Designing a minibinder for a Rotaria sordida UBC core domain-containing protein

The binder covers a surface made of a strand near the target's N-terminus, the faces of nearby helices, and a C-terminal loop. The target is a UBC core domain-containing protein from Rotaria sordida, and the binder is a 71-residue minibinder with two strands and a helix at the interface. Every structure and outcome here is a prediction, with no binding experiment behind it.

Target sequence: MQPPEVIITTPIHHPNVNEKNRLCDKRLNATSLWNNTTTLIEVLEIIVDALDNPKANDSPVNTDVAKEFTQQPAEYERKATAMIQKNGLPRS

Starting binder: MDEEIFRFEITVEIMRFASPKPKGGKRELYYIPIIVKVPGDEDPEEVQEQIQKFLEKRRERLLEKLRKLLS

Predicted complex (target, then binder):
Amino acid sequence: MQPPEVIITTPIHHPNVNEKNRLCDKRLNATSLWNNTTTLIEVLEIIVDALDNPKANDSPVNTDVAKEFTQQPAEYERKATAMIQKNGLPRS
Amino acid sequence: MDEEIFRFEITVEIMRFASPKPKGGKRELYYIPIIVKVPGDEDPEEVQEQIQKFLEKRRERLLEKLRKLLS
Repeated sequence: MQPPEVIITTPIHHPNVNEKNRLCDKRLNATSLWNNTTTLIEVLEIIVDALDNPKANDSPVNTDVAKEFTQQPAEYERKATAMIQKNGLPRS
Repeated sequence: MDEEIFRFEITVEIMRFASPKPKGGKRELYYIPIIVKVPGDEDPEEVQEQIQKFLEKRRERLLEKLRKLLS
């Protein structure tokens, strides 16, 4: 299948999500590591892996957040958690 | 025939750790809404079933991880 577009529809504090809320990962980028044999399940696995494990050194599209992730990890975690708590969907 | 883009709205659970803080620094599950746009002519019903199975599997993994931390 062709490379998907992944949009996080709520604001999040993440080094791999750009200002248009697009998740940017080289595994999903046609000019990088995307492979047309990739299945939908593999795409979903890439999405959750990118969300679980932010990549500040590999392909950061938000360099300010990536610097924070690397240099001030406690501050990064505080902001990331607060943003999800404020803007995420209810757990119930 | 072919639609230009298939659009799927999913809600992904993630486990987020607060920074190392002694008060309430427990791991919690949060929901993040996501739109995935895929070019193609996939069967929407089959795609939705695959997504549902994926999300159930992820929930099981996250709950197991959370149980490990609580024990």

Each candidate is made from, and compared with, the baseline, meaning the best design so far. Target residues are marked as such; all others belong to the binder.

1. What follows from Tyr31 to Ala, Gly40 to Thr, Gln50 to Ile and Lys65 to Glu? Tyr31 lies against target Leu89, Pro90 and Arg91, Gln50 grazes target Leu40 and Ile41, and the others make no lasting contact. Predicted binding is improved, and all four swaps enter the baseline. Ala31 loses contact, but Ile50 settles against both target side chains and Leu29 gains a backbone hydrogen bond to target Arg91. Better hydrophobic matching at position 50 may contribute.

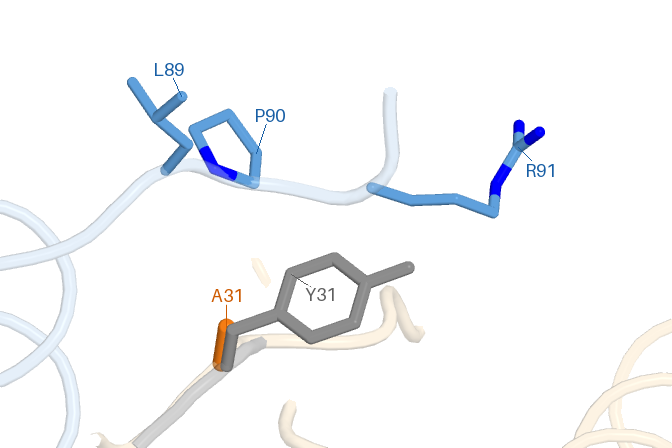
Tyr31 to Ala beside target Leu89, Pro90 and Arg91, with the old side chain gray, the new one orange and target residues blue. Only one of the repeated predictions is pictured each time, with dashes for its possible hydrogen bonds; some don't hold up in repeat predictions, and the text doesn't count them.

2. How do Phe17 to Tyr, Glu28 to Leu, Val38 to Asp and Arg58 to His fare? The first three touch the target lightly, while Arg58 meets target Val48 and forms a salt bridge with target Asp52. The modelled interaction gets much weaker. No reliable bound arrangement emerges, so any explanation is tentative, but a shorter, mostly neutral histidine would struggle to keep that bridge.

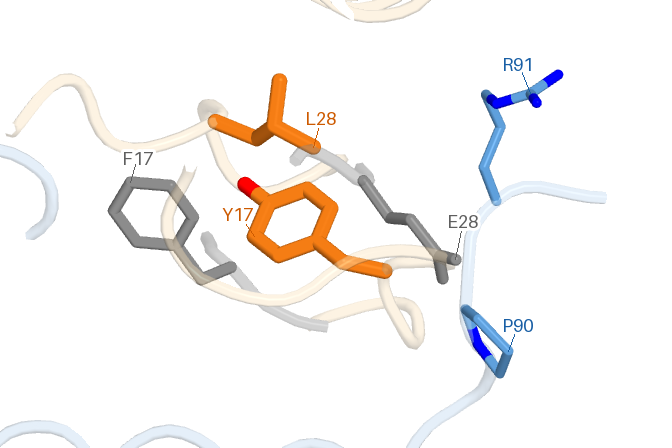
Glu28 to Leu and Phe17 to Tyr, overlaid on the earlier pose, with target Pro90 and Arg91.

3. What about Glu3 to Leu with Ala18 to Val? Glu3 brushes target Met1 and Gln2, and Ala18 has a backbone hydrogen bond to target Gln85. The pair is predicted to be beneficial and is carried forward. Leu3 rests against target Gln2, Val18 loses the bond, and Arg16 and Leu29 gain bonds to the backbone of target Glu77 and Ser92, respectively. The benefit may be partly indirect.

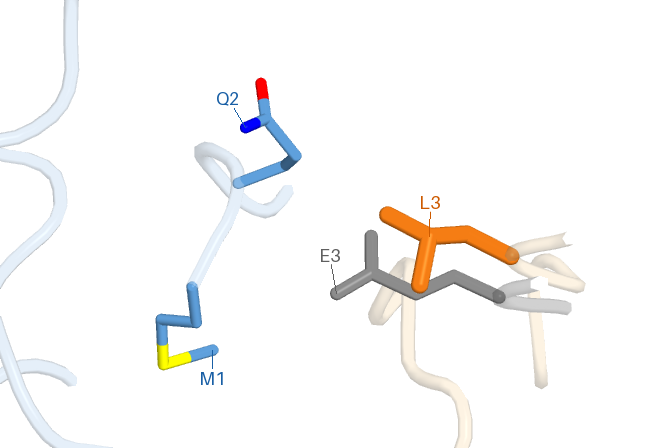
Glu3 to Leu beside target Met1 and Gln2.

4. What happens with Thr11 to Trp and Phe54 to Pro? Thr11 skims target Arg91, while helical Phe54 covers target Ile41, Leu44, Glu45 and Val48. Predicted binding is sharply reduced. Trp11 reaches target Leu89, but Pro54 only grazes target Leu44. Proline probably both uncovers this largely hydrophobic patch and disturbs the binder's helix.

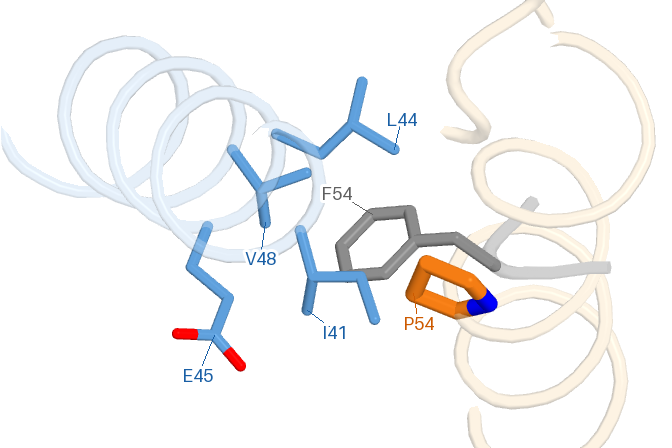
Phe54 to Pro with target Ile41, Leu44, Glu45 and Val48.

5. How does the design respond to Arg16 to Leu and Phe54 to Trp? Phe54 covers the same patch. Arg16, on the first strand, forms a salt bridge with target Glu77, hydrogen-bonds to its backbone and to target Thr81, and lies along target Ala80 and Ile84. The modelled interaction gets weaker. Trp54 keeps its neighbours and adds a hydrogen bond to target Glu45, whereas Leu16 contacts only target Leu51. Losing arginine's polar network is the likelier cost.

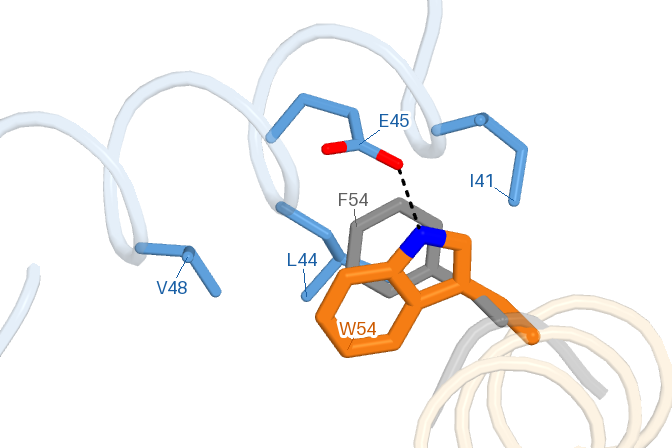
Phe54 to Trp with target Ile41, Leu44, Glu45 and Val48.

6. What comes of Leu29 to Ile, Tyr30 to His, Val47 to Asn and Arg59 to Ser? Leu29 pairs with the backbone of target Arg91 and Ser92, and Tyr30 contacts target Ile84, Gln85 and Pro90. Val47 meets target Leu40, and Arg59 sits near the like-charged target Arg91. The set is predicted to be strongly deleterious. Ile29 keeps its pairing and His30 finds backbone hydrogen bonds, so contacts explain little, though polar Asn47 may suit target Leu40 poorly.

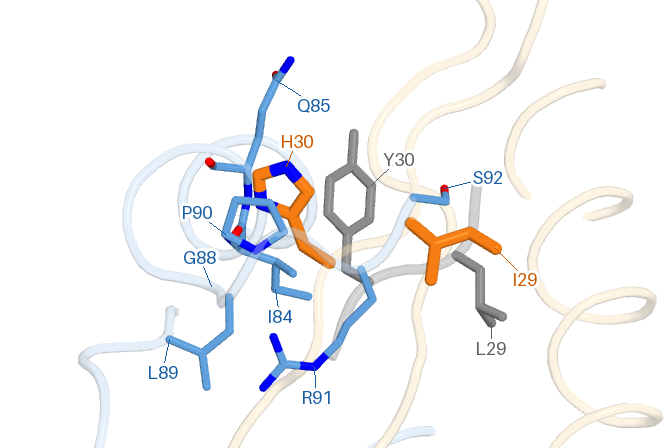
Tyr30 to His and Leu29 to Ile near target Ile84, Gln85 and Gly88 through Ser92.

7. What is the effect of Ala31 to Leu and Phe54 to Tyr? Ala31 pairs with the backbone of target Leu89 and touches target Arg91, while Phe54 sits on its helical patch. These swaps are predicted to impair binding. Tyr54 keeps the same neighbours and Leu31 leans onto target Leu89, but Glu13 loses a salt bridge to target Arg91. Extra bulk at either position may shift the fit.

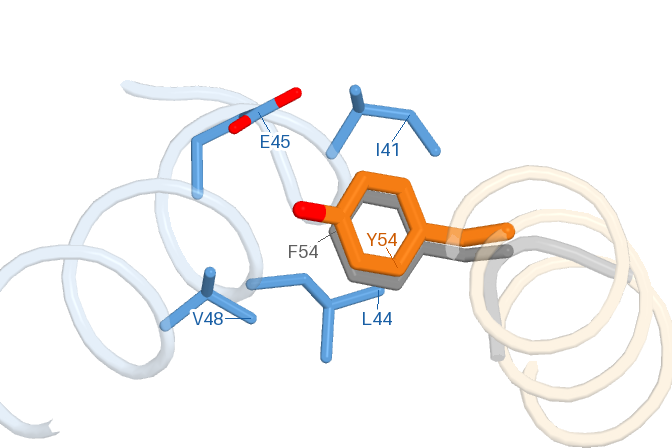
Phe54 to Tyr with target Ile41, Leu44, Glu45 and Val48.

8. Where do Arg16 to Gly and Ile35 to Ala lead? Arg16 holds its network around target Glu77, and Ile35 pairs with the backbone of target Ile7 while touching target Thr9. Predicted binding is greatly reduced. Gly16 has only a backbone bond to target Thr81, and Ala35 keeps only its pairing. Both swaps remove side-chain contacts, and both may make their strands less stable.

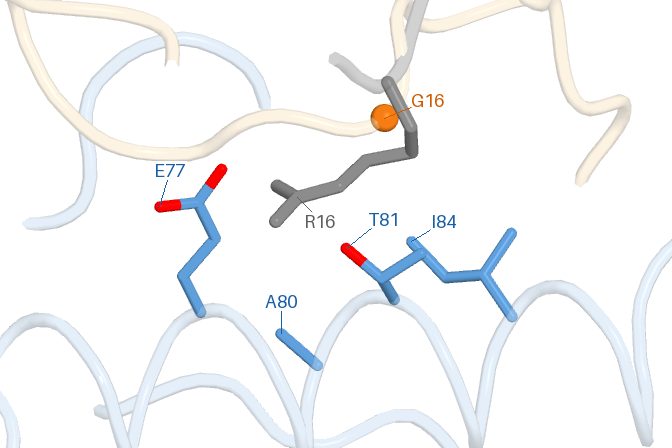
Arg16 to Gly with target Glu77, Ala80, Thr81 and Ile84.

9. How do Ile14 to Trp and Ile50 to Leu compare with the baseline? Ile14 touches target Leu51, and Ile50 touches target Leu40 and Ile41. The modelled interaction gets weaker. Trp14 adds contacts with target Ile12 and His14, but Leu50 pulls back and Arg16 loses hydrogen bonds. The large ring may displace its neighbour on the strand.

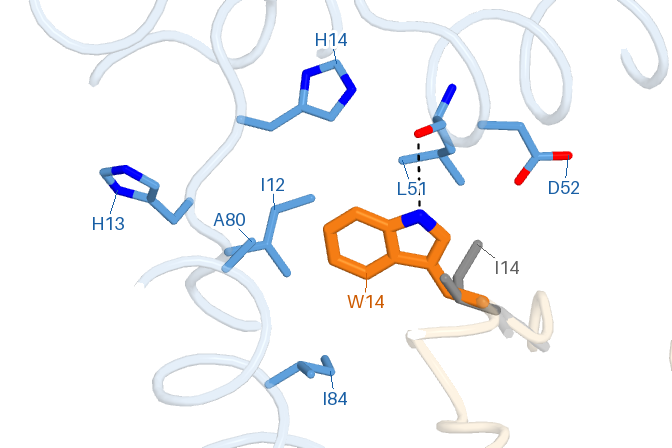
Ile14 to Trp near target Ile12, His14, Leu51 and Ile84.

10. What results from Ile34 to Ser and Leu66 to Arg? Ile34 lies against target Ile8, and Leu66 just reaches target Ser92. The pair is predicted to be roughly neutral, and the baseline stays. Ser34 still meets target Ile8, while Arg66 bonds to the backbone of target Arg91 and Ser92. Leu29 loses its bonds to that serine, so gains and losses may cancel.

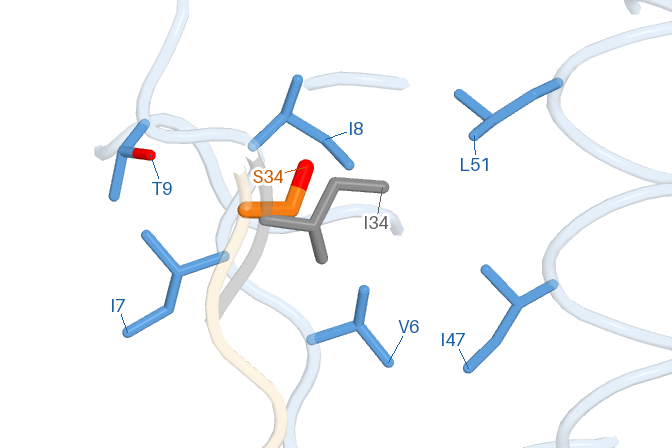
Ile34 to Ser near target Val6 through Thr9, Ile47 and Leu51.

11. What do Arg16 to Tyr and Arg59 to Gln bring? Arg16 bridges to target Glu77, whereas Arg59 is close to the positive target Arg91. The modelled interaction gets far weaker. Tyr16 retains only target Ile84, and Gln59 has no stable partner. Any relief of repulsion seems outweighed, and as with leucine and glycine, an uncharged residue at 16 cannot supply the salt bridge.

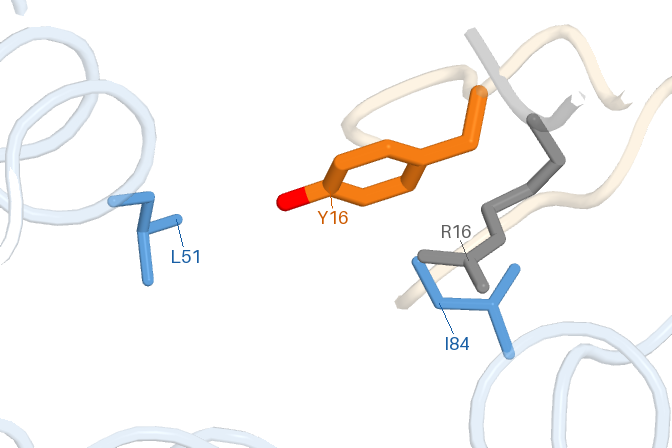
Arg16 to Tyr with target Leu51 and Ile84, the old binder overlaid on the new pose.

12. What happens under Tyr30 to Phe and Pro39 to Glu? Tyr30 contacts target Ile84, Gln85 and Pro90 and hydrogen-bonds to the glutamine, while Pro39 meets target Gln2. Predicted binding is reduced. Glu39 keeps its partner, but Phe30 loses the bond and the proline contact. The missing hydroxyl may matter, as may a more flexible backbone at 39.

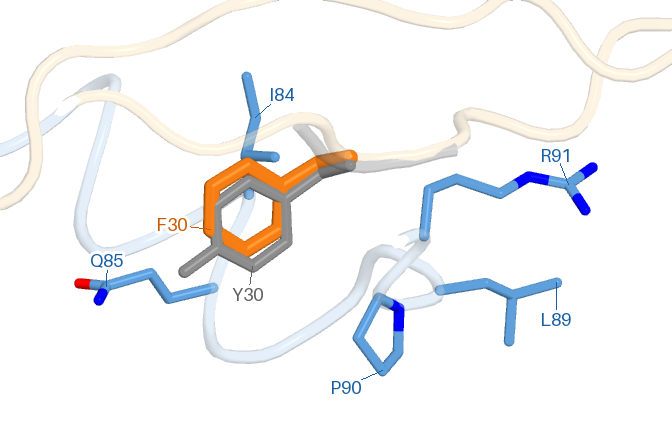
Tyr30 to Phe near target Ile84, Gln85 and Pro90.

13. How does Ile50 to Leu fare alongside Arg59 to Asn? Ile50 rests on target Leu40 and Ile41, and Arg59 neighbours target Arg91. The candidate is predicted to be deleterious. Leu50 keeps both contacts and Asn59 makes no lasting ones, while Arg16 and Leu29 each lose a hydrogen bond. The local contacts offer no clear cause.

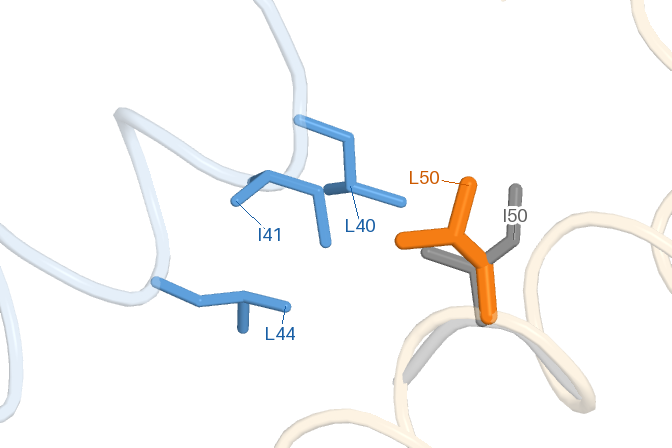
Ile50 to Leu with target Leu40, Ile41 and Leu44.

14. And Ile50 to Leu together with Leu29 to Gln? Ile50 has the same partners, and Leu29 pairs with target Arg91 and Ser92. This combination is predicted to impair binding severely. Leu50 keeps only target Leu40, and Gln29 loses its backbone bonds. Since the other Ile50 to Leu candidates suffer less, loosening from the target's tail probably adds to the damage.

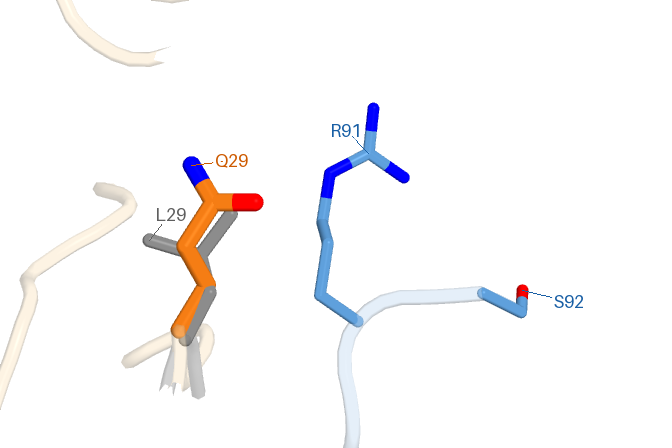
Leu29 to Gln beside target Arg91 and Ser92.

15. What follows from Val18 to Gln, Val36 to His, Ile50 to Phe and Leu63 to Asp? Ile50 sits on target Leu40 and Ile41. The others lightly touch the target: Val18 at Thr81 and Gln85, Val36 at Pro4, Glu5 and Ile47, and Leu63 at Arg91. Predicted binding is much reduced. Phe50 keeps its partners, His36 meets target Ile47 and Asp63 bridges to target Arg91, yet Leu29 loses its backbone bond there. Three newly polar residues may disrupt hydrophobic packing.

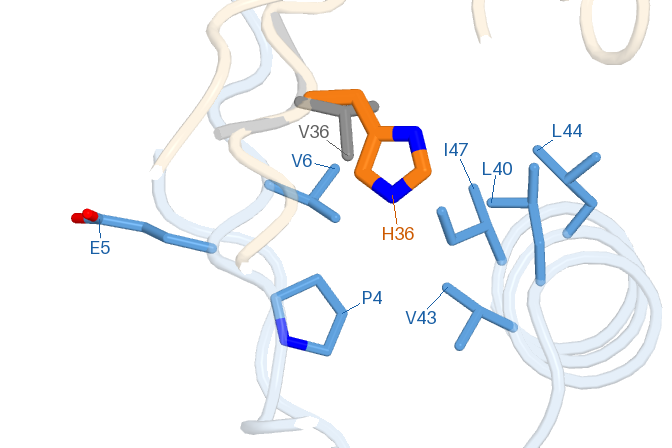
Val36 to His near target Pro4, Glu5, Val6 and Ile47.

16. What about Tyr30 to Asn and Ile51 to Leu? Tyr30 spans target Ile84, Gln85 and Pro90, and Ile51 touches target Leu44. The modelled interaction gets much weaker. Leu51 adds target Leu40 to its contacts, but Asn30 retains only target Ile84. A short polar side chain probably covers too little of this surface.

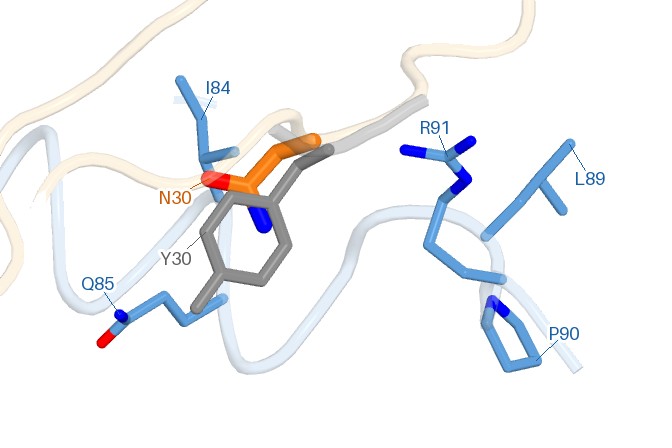
Tyr30 to Asn near target Ile84, Gln85 and Pro90.

17. What comes of Phe17 to Ile and Pro33 to Lys? Phe17 grazes target Thr81, while Pro33 pairs with the backbone of target Thr9 and touches target Thr10. The swaps are predicted to improve binding and join the baseline. Ile17 remains peripheral, but Lys33 forms backbone bonds with both threonines. Unlike proline, lysine has a backbone NH, which may help extend the strand pairing.

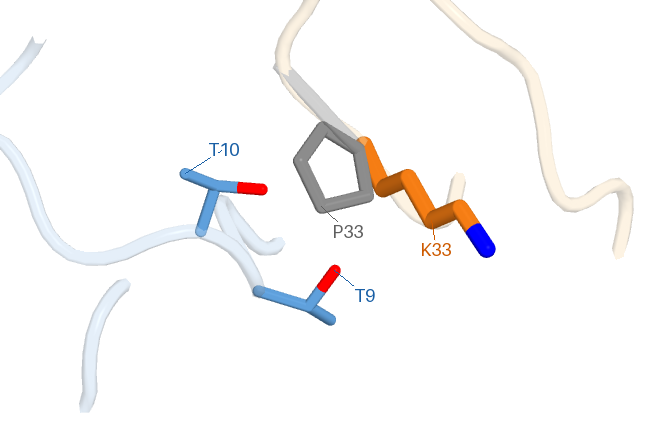
Pro33 to Lys beside target Thr9 and Thr10.

18. How do Glu28 to Asn and Ile50 to Met fare? Glu28 brushes target Ser92, and Ile50 contacts target Leu40 and Ile41. Predicted binding is sharply reduced. Met50 keeps both partners, Asn28 has none that persist, and Leu29 slips off the side of target Arg91. These modest changes do not explain so large a drop.

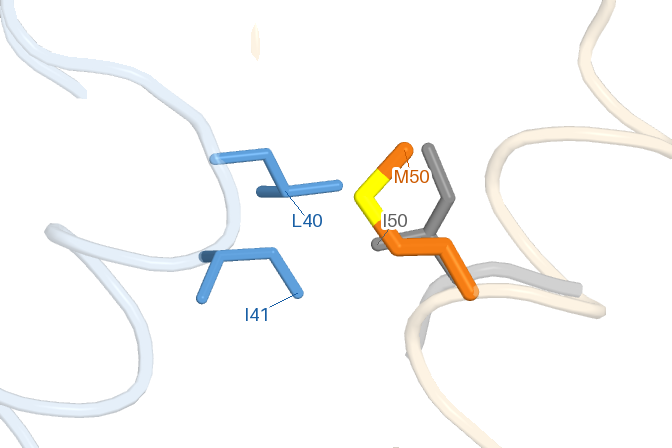
Ile50 to Met with target Leu40 and Ile41.

The best design overall is candidate 17, which also carries the swaps of candidates 1 and 3. Its predicted binding is greatly improved over the start, and its interface is modelled with confidence.

Final binder: MDLEIFRFEITVEIMRIVSPKPKGGKRELYAIKIIVKVPTDEDPEEVQEIIQKFLEKRRERLLEELRKLLS

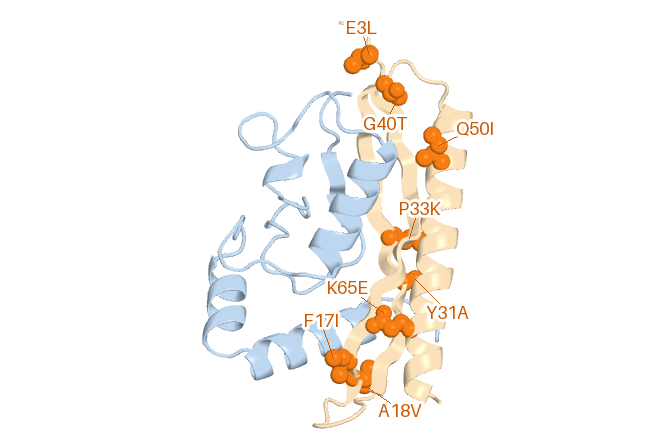
The final complex, with the target pale blue, the binder pale orange and side chains that differ from the start as orange spheres.

The predictions favor a binder whose second strand pairs with the target's backbone: positions 33, 35 and 37 along target Glu5 to Thr10, and positions 29 and 31 along its tail at Leu89 and Arg91. That suggests a residue with a backbone NH at 33, leucine at 29 and a small side chain at 31. Position 30 suits tyrosine, covering target Ile84, Gln85 and Pro90.

On the target's helices, they favor hydrophobic Val47, Ile50, Ile51 and Phe54 over target Leu40, Ile41, Leu44 and Val48, with Ile14 against target Leu51. Long positive side chains complete the interface, Arg16 facing target Glu77 and Arg58 facing target Asp52.

The models argue against removing those arginines, placing proline in the helix, making hydrophobic positions polar, or replacing Ile50 or Phe54 even with similar residues. Because every swap comes with others, these preferences are inferences from combinations.